The starting design was a 63-residue minibinder that laid two helices against its target, a chaperonin-like RbcX protein from Streptophyta.

Starting binder: DDLFEWLIEIYKIQLKEADEEARKVLKKAYRKAFKKLAKHFGVDPEEVEEMLEEVEEEVEEES

Target: MFVPGFGEKSPEAKAADSLHNFFTFTALKIVLSQLQSYNPDAYKDLMEFAQKSPLKDGDEFVHQLMRVSPQHKTLAMRILEVRSAYASEDFEWDNVQKLSKKRMEESNTKVLREFLQQSSGMS

Folding the sequences together gives this model.
Amino acid sequence: MFVPGFGEKSPEAKAADSLHNFFTFTALKIVLSQLQSYNPDAYKDLMEFAQKSPLKDGDEFVHQLMRVSPQHKTLAMRILEVRSAYASEDFEWDNVQKLSKKRMEESNTKVLREFLQQSSGMS
Amino acid sequence: DDLFEWLIEIYKIQLKEADEEARKVLKKAYRKAFKKLAKHFGVDPEEVEEMLEEVEEEVEEES
Repeated sequence: MFVPGFGEKSPEAKAADSLHNFFTFTALKIVLSQLQSYNPDAYKDLMEFAQKSPLKDGDEFVHQLMRVSPQHKTLAMRILEVRSAYASEDFEWDNVQKLSKKRMEESNTKVLREFLQQSSGMS
Repeated sequence: DDLFEWLIEIYKIQLKEADEEARKVLKKAYRKAFKKLAKHFGVDPEEVEEMLEEVEEEVEEES
């Protein structure tokens, strides 16, 4: 049984993908918890968006959130900041950690590029 | 309150869909992620550990 590299992902890569989404939604919950205390209006807005959105693909969730409004763009960036802080800190699971960090860094770069393009191109 | 229940359900789904090799990797990785999350929200890490063990046993019984 050969051909593990032709479009199929290793168990470690599958786990990294799963964790990428998990960290994104963990960051969402952390941001919600913070907003509930100091910005109840933003809390309601983000919660309503999250209730209407599938919690499957973390990158798609963030991309859709960025398209709602300038305030939602700011919330999306905060989610990415929190995700980065939690995903990169003290994980000692060798290959999965490396794949997860690489995936997160590539996602952050793509989202930031899209954010900047939307800001310049929406005029 | 329902933060961990929601995240636990996500974990359960991922374990059910994973093959045995992926499950080994997921169990180790998610345990560290959940312990970190418990510390952040001030939740007893032993209580979270018990929740994870229950889910893992449940999935193994279904497999």

The binder's first helix set Leu3 and Trp6 against target Lys29, and Leu7 against target Phe22. Its second helix ran from target Pro11, past Phe22 and Phe91, to Tyr86 and Ile30. Nothing was measured experimentally; all structures and binding effects were computational predictions. Each round made substitutions in the reference, the best binder up to that point.

## Round 1: position 22

Alanine 22, which grazed target Pro11, was changed to tyrosine. The variant was predicted to perform like the reference. Tyr22 packed on target Lys14 and Ala15 and hydrogen-bonded to the Lys14 backbone, but binder Gln14 and Val25 lost packing, perhaps cancelling the gain.

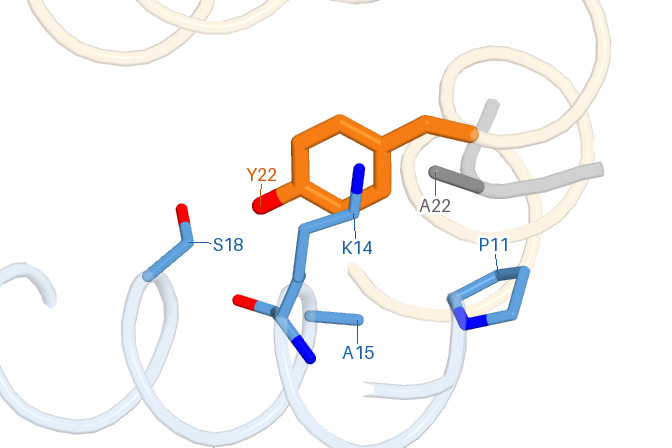
Alanine 22 to tyrosine near target Pro11, Lys14, Ala15 and Ser18, with the old side chain gray, the new one orange and the target blue. In every panel, a dashed line is a polar contact in that particular model; a bond that most other predictions lack is treated as absent in the text.

## Round 2: positions 6, 14, 21 and 26

The substitutions were tryptophan 6 to arginine, glutamine 14 to valine, glutamate 21 to isoleucine and leucine 26 to arginine. The originals touched target Lys29 and Leu55, Ser18, Pro11, and Ala15, respectively. The predicted interaction suffered, and no reliable pose emerged. Charges at two hydrophobic contacts may have hurt, though neither was tested alone.

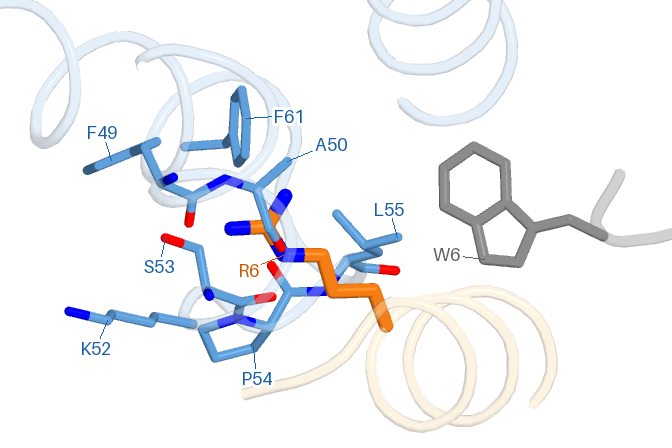
Tryptophan 6 to arginine, overlaid on the earlier pose, near target Phe49, Pro54 and Leu55.

## Round 3: position 34

Phenylalanine 34, which rested on target Phe22, became histidine. The model estimated that binding was essentially unchanged. His34 kept the contact, suggesting that a smaller, more polar ring sufficed.

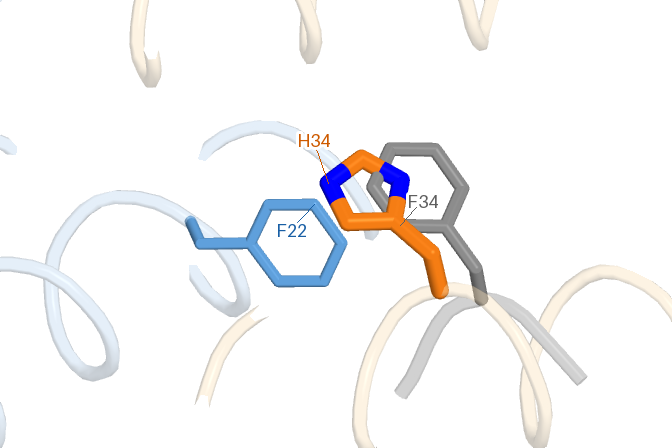
Phenylalanine 34 to histidine beside target Phe22.

## Round 4: position 32

Lysine 32, lying against target Phe91 and Trp93, became threonine. The binder was expected to match the reference. Thr32 reached only Phe91, so the Trp93 contact apparently contributed little.

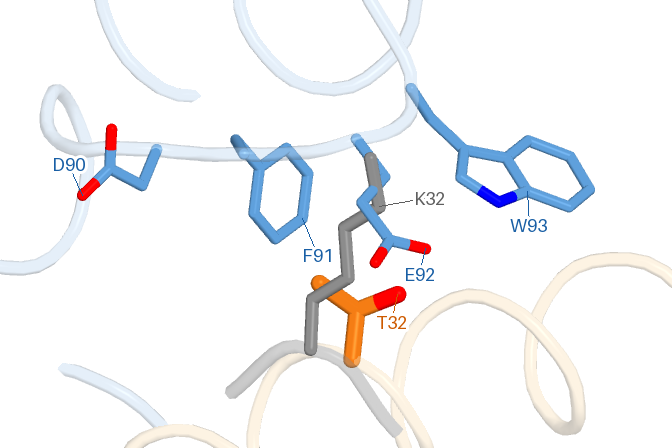
Lysine 32 to threonine near target Phe91 and Trp93.

## Round 5: position 7

Leucine 7, packed against target Phe22, became glycine. The computed interaction was largely unaffected. Gly7 hardly reached Phe22, while binder Trp6 moved from target Leu55 to Leu32 and binder Glu9 picked up Leu55. This rearrangement may have compensated.

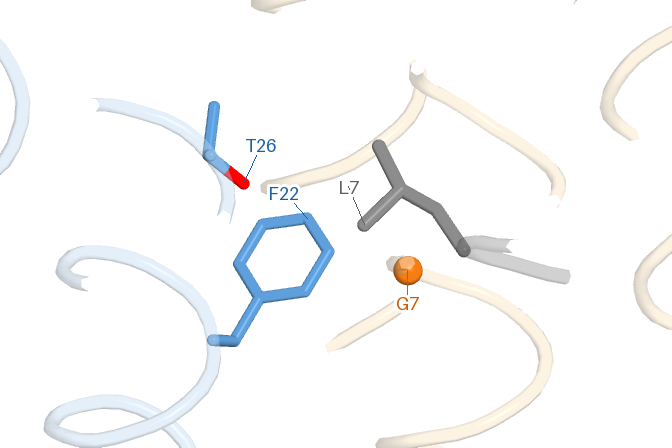
Leucine 7 to glycine near target Phe22 and Thr26.

## Round 6: positions 3, 21, 33 and 34

This round changed leucine 3 to methionine, glutamate 21 to histidine, alanine 33 to leucine and phenylalanine 34 to glycine. On the target, Leu3 had touched Lys29, Glu21 Pro11, Ala33 both Phe22 and Phe91, and Phe34 Phe22. The model estimated diminished binding and could not place the binder with confidence. Crowding at 33 or a cavity at 34 were possible causes.

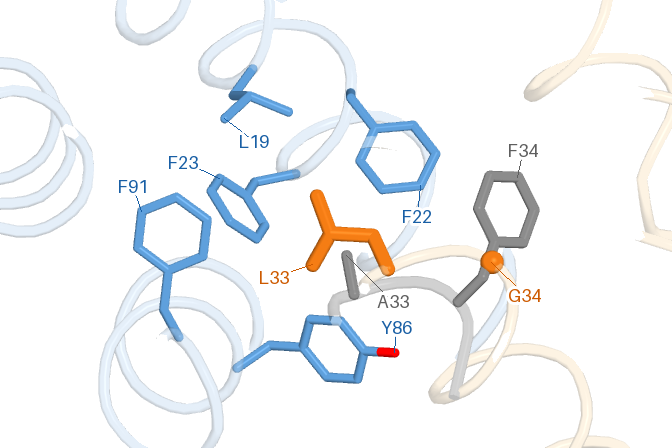
Alanine 33 to leucine and phenylalanine 34 to glycine near target Phe22, Phe23 and Phe91.

## Round 7: positions 3, 7, 33 and 40

The variant combined leucine 3 to tyrosine, leucine 7 to lysine, alanine 33 to threonine and histidine 40 to glutamine. The originals contacted target Lys29, Phe22, Phe22 with Phe91, and Tyr86, respectively. It was predicted to underperform the reference, and its pose was uncertain. Polar groups facing Phe22 may have been costly to bury.

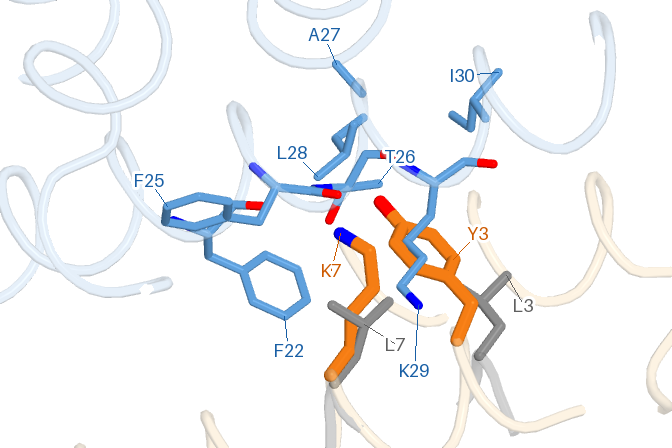
Leucine 7 to lysine and leucine 3 to tyrosine, overlaid on the earlier pose, near target Phe22, Thr26 and Lys29.

## Round 8: positions 7, 34, 40 and 41

The substitutions were leucine 7 to isoleucine, phenylalanine 34 to glycine, histidine 40 to phenylalanine and phenylalanine 41 to lysine. Leu7 and Phe34 had met target Phe22, while His40 met target Tyr86 and Phe41 target Ile30. The modelled interaction weakened, with no dependable pose. Removing the rings at 34 and 41 plausibly stripped away packing, but the individual effects were unresolved.

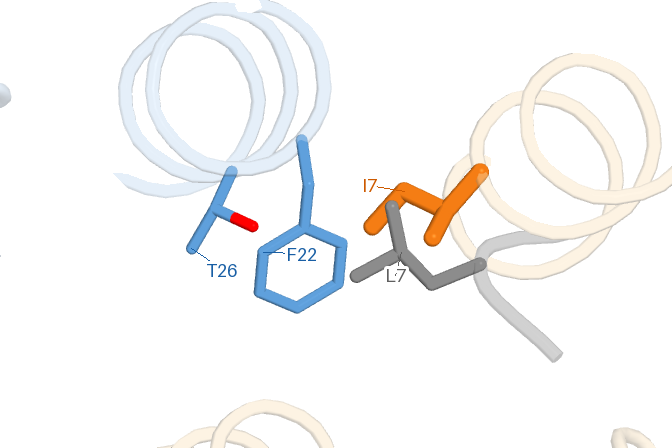
Leucine 7 to isoleucine near target Phe22 and Thr26.

## Round 9: position 40

Histidine 40, which packed on and hydrogen-bonded to target Tyr86, was changed to phenylalanine alone. The model estimated no appreciable change in binding. Phe40 packed on target Ile30 instead, which may have offset the lost bond.

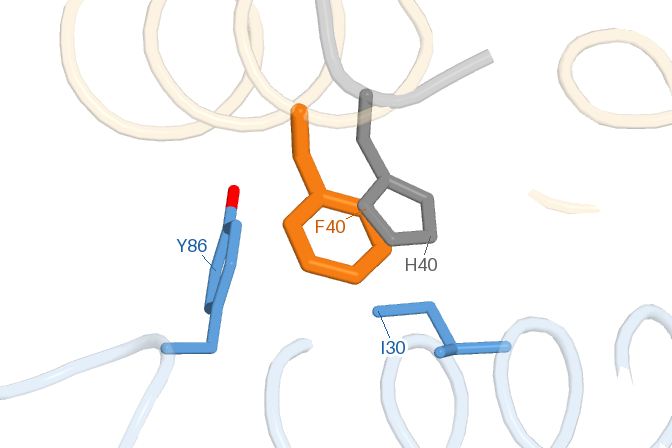
Histidine 40 to phenylalanine near target Ile30 and Tyr86.

## Round 10: position 19

Aspartate 19, in the loop between the binder's helices, only brushed target Lys14. It was changed to tyrosine. The variant fell short of the reference in prediction and lacked a trustworthy pose. So faint a contact did not explain this; the aspartate may have stabilized the turn or complemented the lysine's charge.

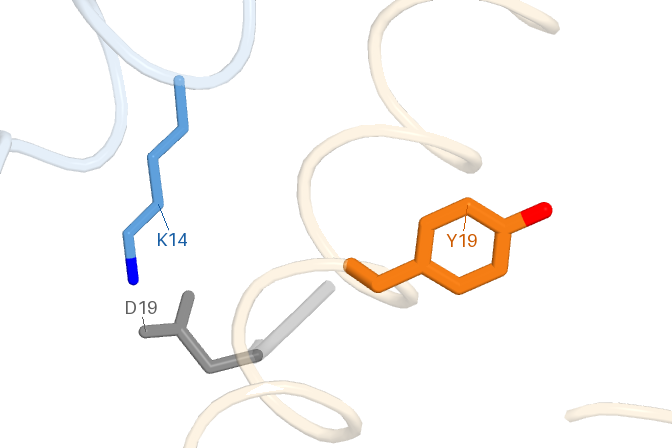
Aspartate 19 to tyrosine, overlaid on the earlier pose, near target Lys14.

## Round 11: position 30

Tyrosine 30 hydrogen-bonded to target Ser18 and packed on Leu19 and Phe22. It was changed to phenylalanine. The predicted interaction benefited greatly, and this variant became the reference.

Phe30 packed on the same target residues without the hydrogen bond. Elsewhere, binder Trp6 bonded to the target Phe25 backbone, Lys32 formed a salt bridge with target Asp94, and Phe41 reached target Tyr86. Burying the hydroxyl had probably cost more than its bond repaid, and removing it seemed to let both helices settle.

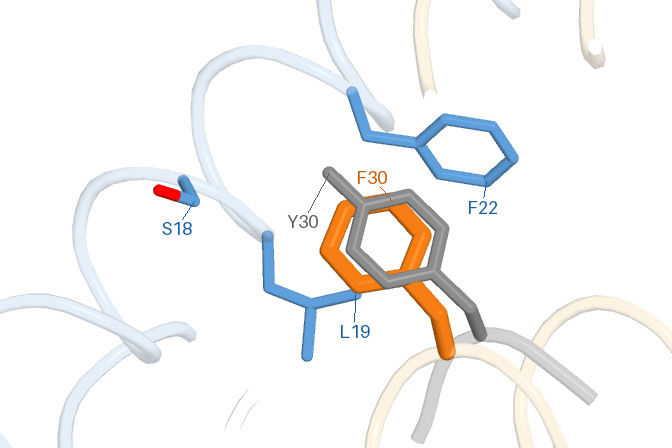
Tyrosine 30 to phenylalanine against target Ser18, Leu19 and Phe22.

## Round 12: position 10

Isoleucine 10, nestled among target Phe22, Phe25 and Leu55, became phenylalanine. The model estimated that this reduced binding. The ring additionally reached target Asn21 and Lys56, and the second helix gained some packing. However, binder Trp6 and Gln14 lost hydrogen bonds to target Phe25 and Asn21, and binder Ile13 left Lys56. The extra bulk probably displaced the first helix.

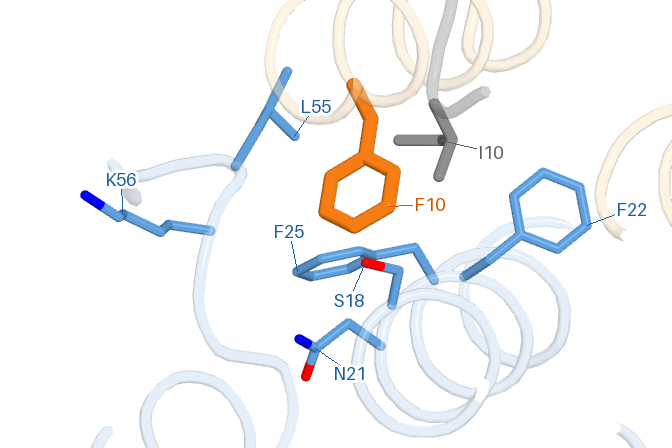
Isoleucine 10 to phenylalanine among target Asn21, Phe22, Phe25, Leu55 and Lys56.

## Round 13: position 30

Phenylalanine 30, lying on target Ser18, Leu19 and Phe22, became methionine. The binder was predicted to outperform the reference and replaced it. Met30 kept Leu19 and Phe22 but left Ser18. A flexible nonpolar chain likely fitted this patch better than either ring.

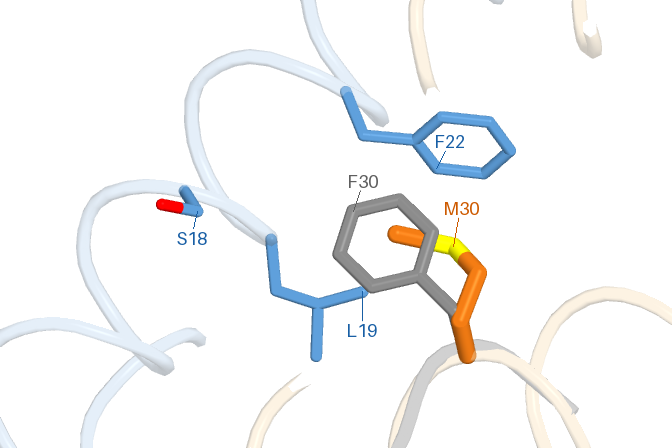
Phenylalanine 30 to methionine near target Ser18, Leu19 and Phe22.

## Round 14: positions 3, 6, 18 and 22

This round changed leucine 3 to methionine, tryptophan 6 to phenylalanine, alanine 18 to leucine and alanine 22 to serine. Leu3 had touched target Lys29, and Trp6 target Leu28, Lys29, Leu55 and the Phe25 backbone. Ala18 had no stable partner, and Ala22 met target Lys14. The computed interaction improved, making this the reference.

Met3 added target Ile30, while Phe6 gave up the backbone bond and packed on target Phe25, Lys29 and Leu55. Leu18 reached target Lys14, and Ser22 added target Pro11. Broader packing at both ends of the first helix may have helped, though no single substitution could be credited.

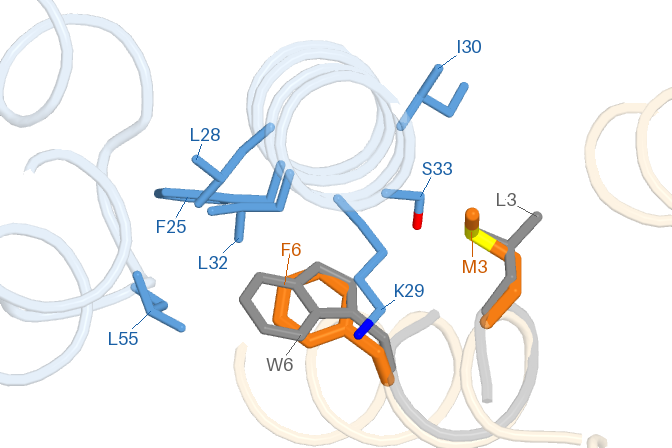
Tryptophan 6 to phenylalanine and leucine 3 to methionine near target Phe25, Lys29, Ile30 and Leu55.

## Round 15: positions 7, 14, 17 and 36

The substitutions were leucine 7 to valine, glutamine 14 to lysine, glutamate 17 to leucine and lysine 36 to tyrosine. Leu7 had packed on target Phe22 and Thr26, and Lys36 on target Glu89 and Phe91. Gln14 hydrogen-bonded to target Asn21 and the Lys56 backbone, while Glu17 formed a salt bridge with Lys56. The model estimated a large loss of binding and found no convincing pose. Dismantling this polar network while adding positive charge near Lys56 was a plausible cause.

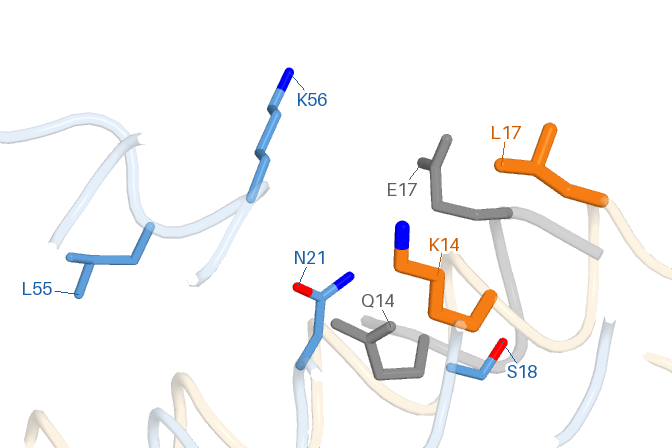
Glutamine 14 to lysine and glutamate 17 to leucine near target Ser18, Asn21 and Lys56.

## Round 16: positions 17, 19, 26 and 41

The variant combined glutamate 17 to glutamine, aspartate 19 to glutamate, leucine 26 to isoleucine and phenylalanine 41 to aspartate. The two acids had formed salt bridges with target Lys56 and Lys14, respectively; Leu26 touched target Ser18, and Phe41 target Ile30. It was expected to underperform the reference.

Glu19 kept its bridge and Ile26 added target Ala15, but Gln17 retained only packing and Asp41 made no lasting contact. Binder Met30 and Ala33 also lost target Leu19 and Phe23. These losses together probably outweighed the gains.

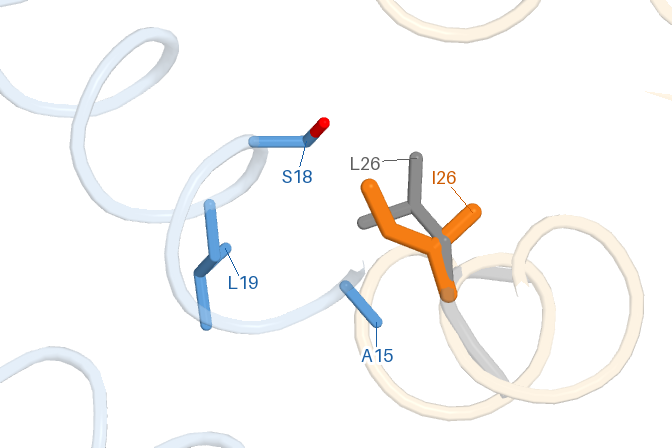
Leucine 26 to isoleucine near target Ala15, Ser18 and Leu19.

## Round 17: position 36

Lysine 36, resting on target Glu89 and Phe91, became methionine. The predicted interaction stayed about level. Met36 added target Phe23 and Tyr86, but binder Ala33 lost Phe23, suggesting that packing was merely redistributed.

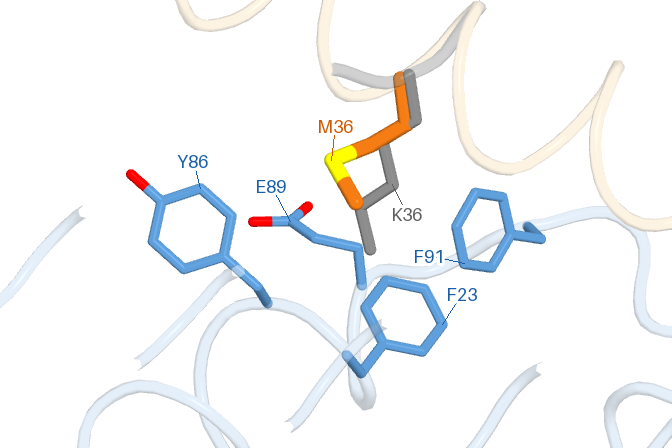
Lysine 36 to methionine among target Phe23, Tyr86, Glu89 and Phe91.

## Round 18: position 32

Lysine 32, salt-bridged to target Asp94, became arginine. The model estimated that binding scarcely changed. Arg32 hydrogen-bonded to the target Glu92 backbone instead, apparently an even exchange.

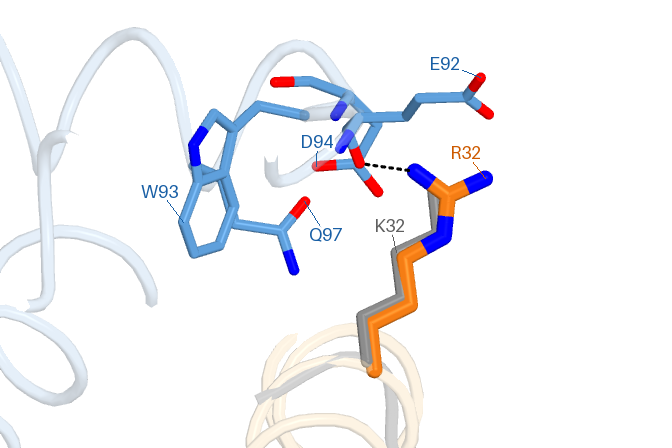
Lysine 32 to arginine near target Glu92, Trp93 and Asp94.

## The final design and what the predictions favored

The best design came from round 14 and carried Met3, Phe6, Leu18, Ser22 and Met30. It was predicted to bind far better than the start, with a confidently modelled interface.

Final binder: DDMFEFLIEIYKIQLKELDEESRKVLKKAMRKAFKKLAKHFGVDPEEVEEMLEEVEEEVEEES

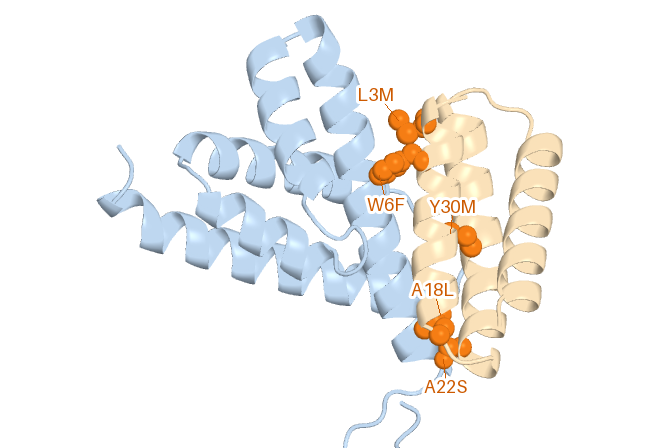
The final complex, with the target pale blue, the binder pale orange and the side chains that differ from the start as orange spheres.

The predictions favored nonpolar packing around target Leu19, Phe22 and Phe25. The clearest preference was at binder position 30, where methionine surpassed phenylalanine and both surpassed tyrosine. Position 10 suited isoleucine over a bulkier ring. Met3 and Phe6 near target Lys29, and Leu18 and Ser22 near target Lys14, were favored as a group.

Around that core, the best model used binder Gln14 to bond with target Asn21, and acids at 17 and 19 to pair with target Lys56 and Lys14. Binder positions 7, 22, 32, 34, 36 and 40 each tolerated a single substitution without predicted gain.

The predictions argued against tyrosine at 19 or 30 and phenylalanine at 10. Less certainly, since these changes came only in combinations, they discouraged enlarging Ala33, placing glycine at 34, putting a charge at 41 against target Ile30, or disrupting the polar contacts of Gln14 and Glu17.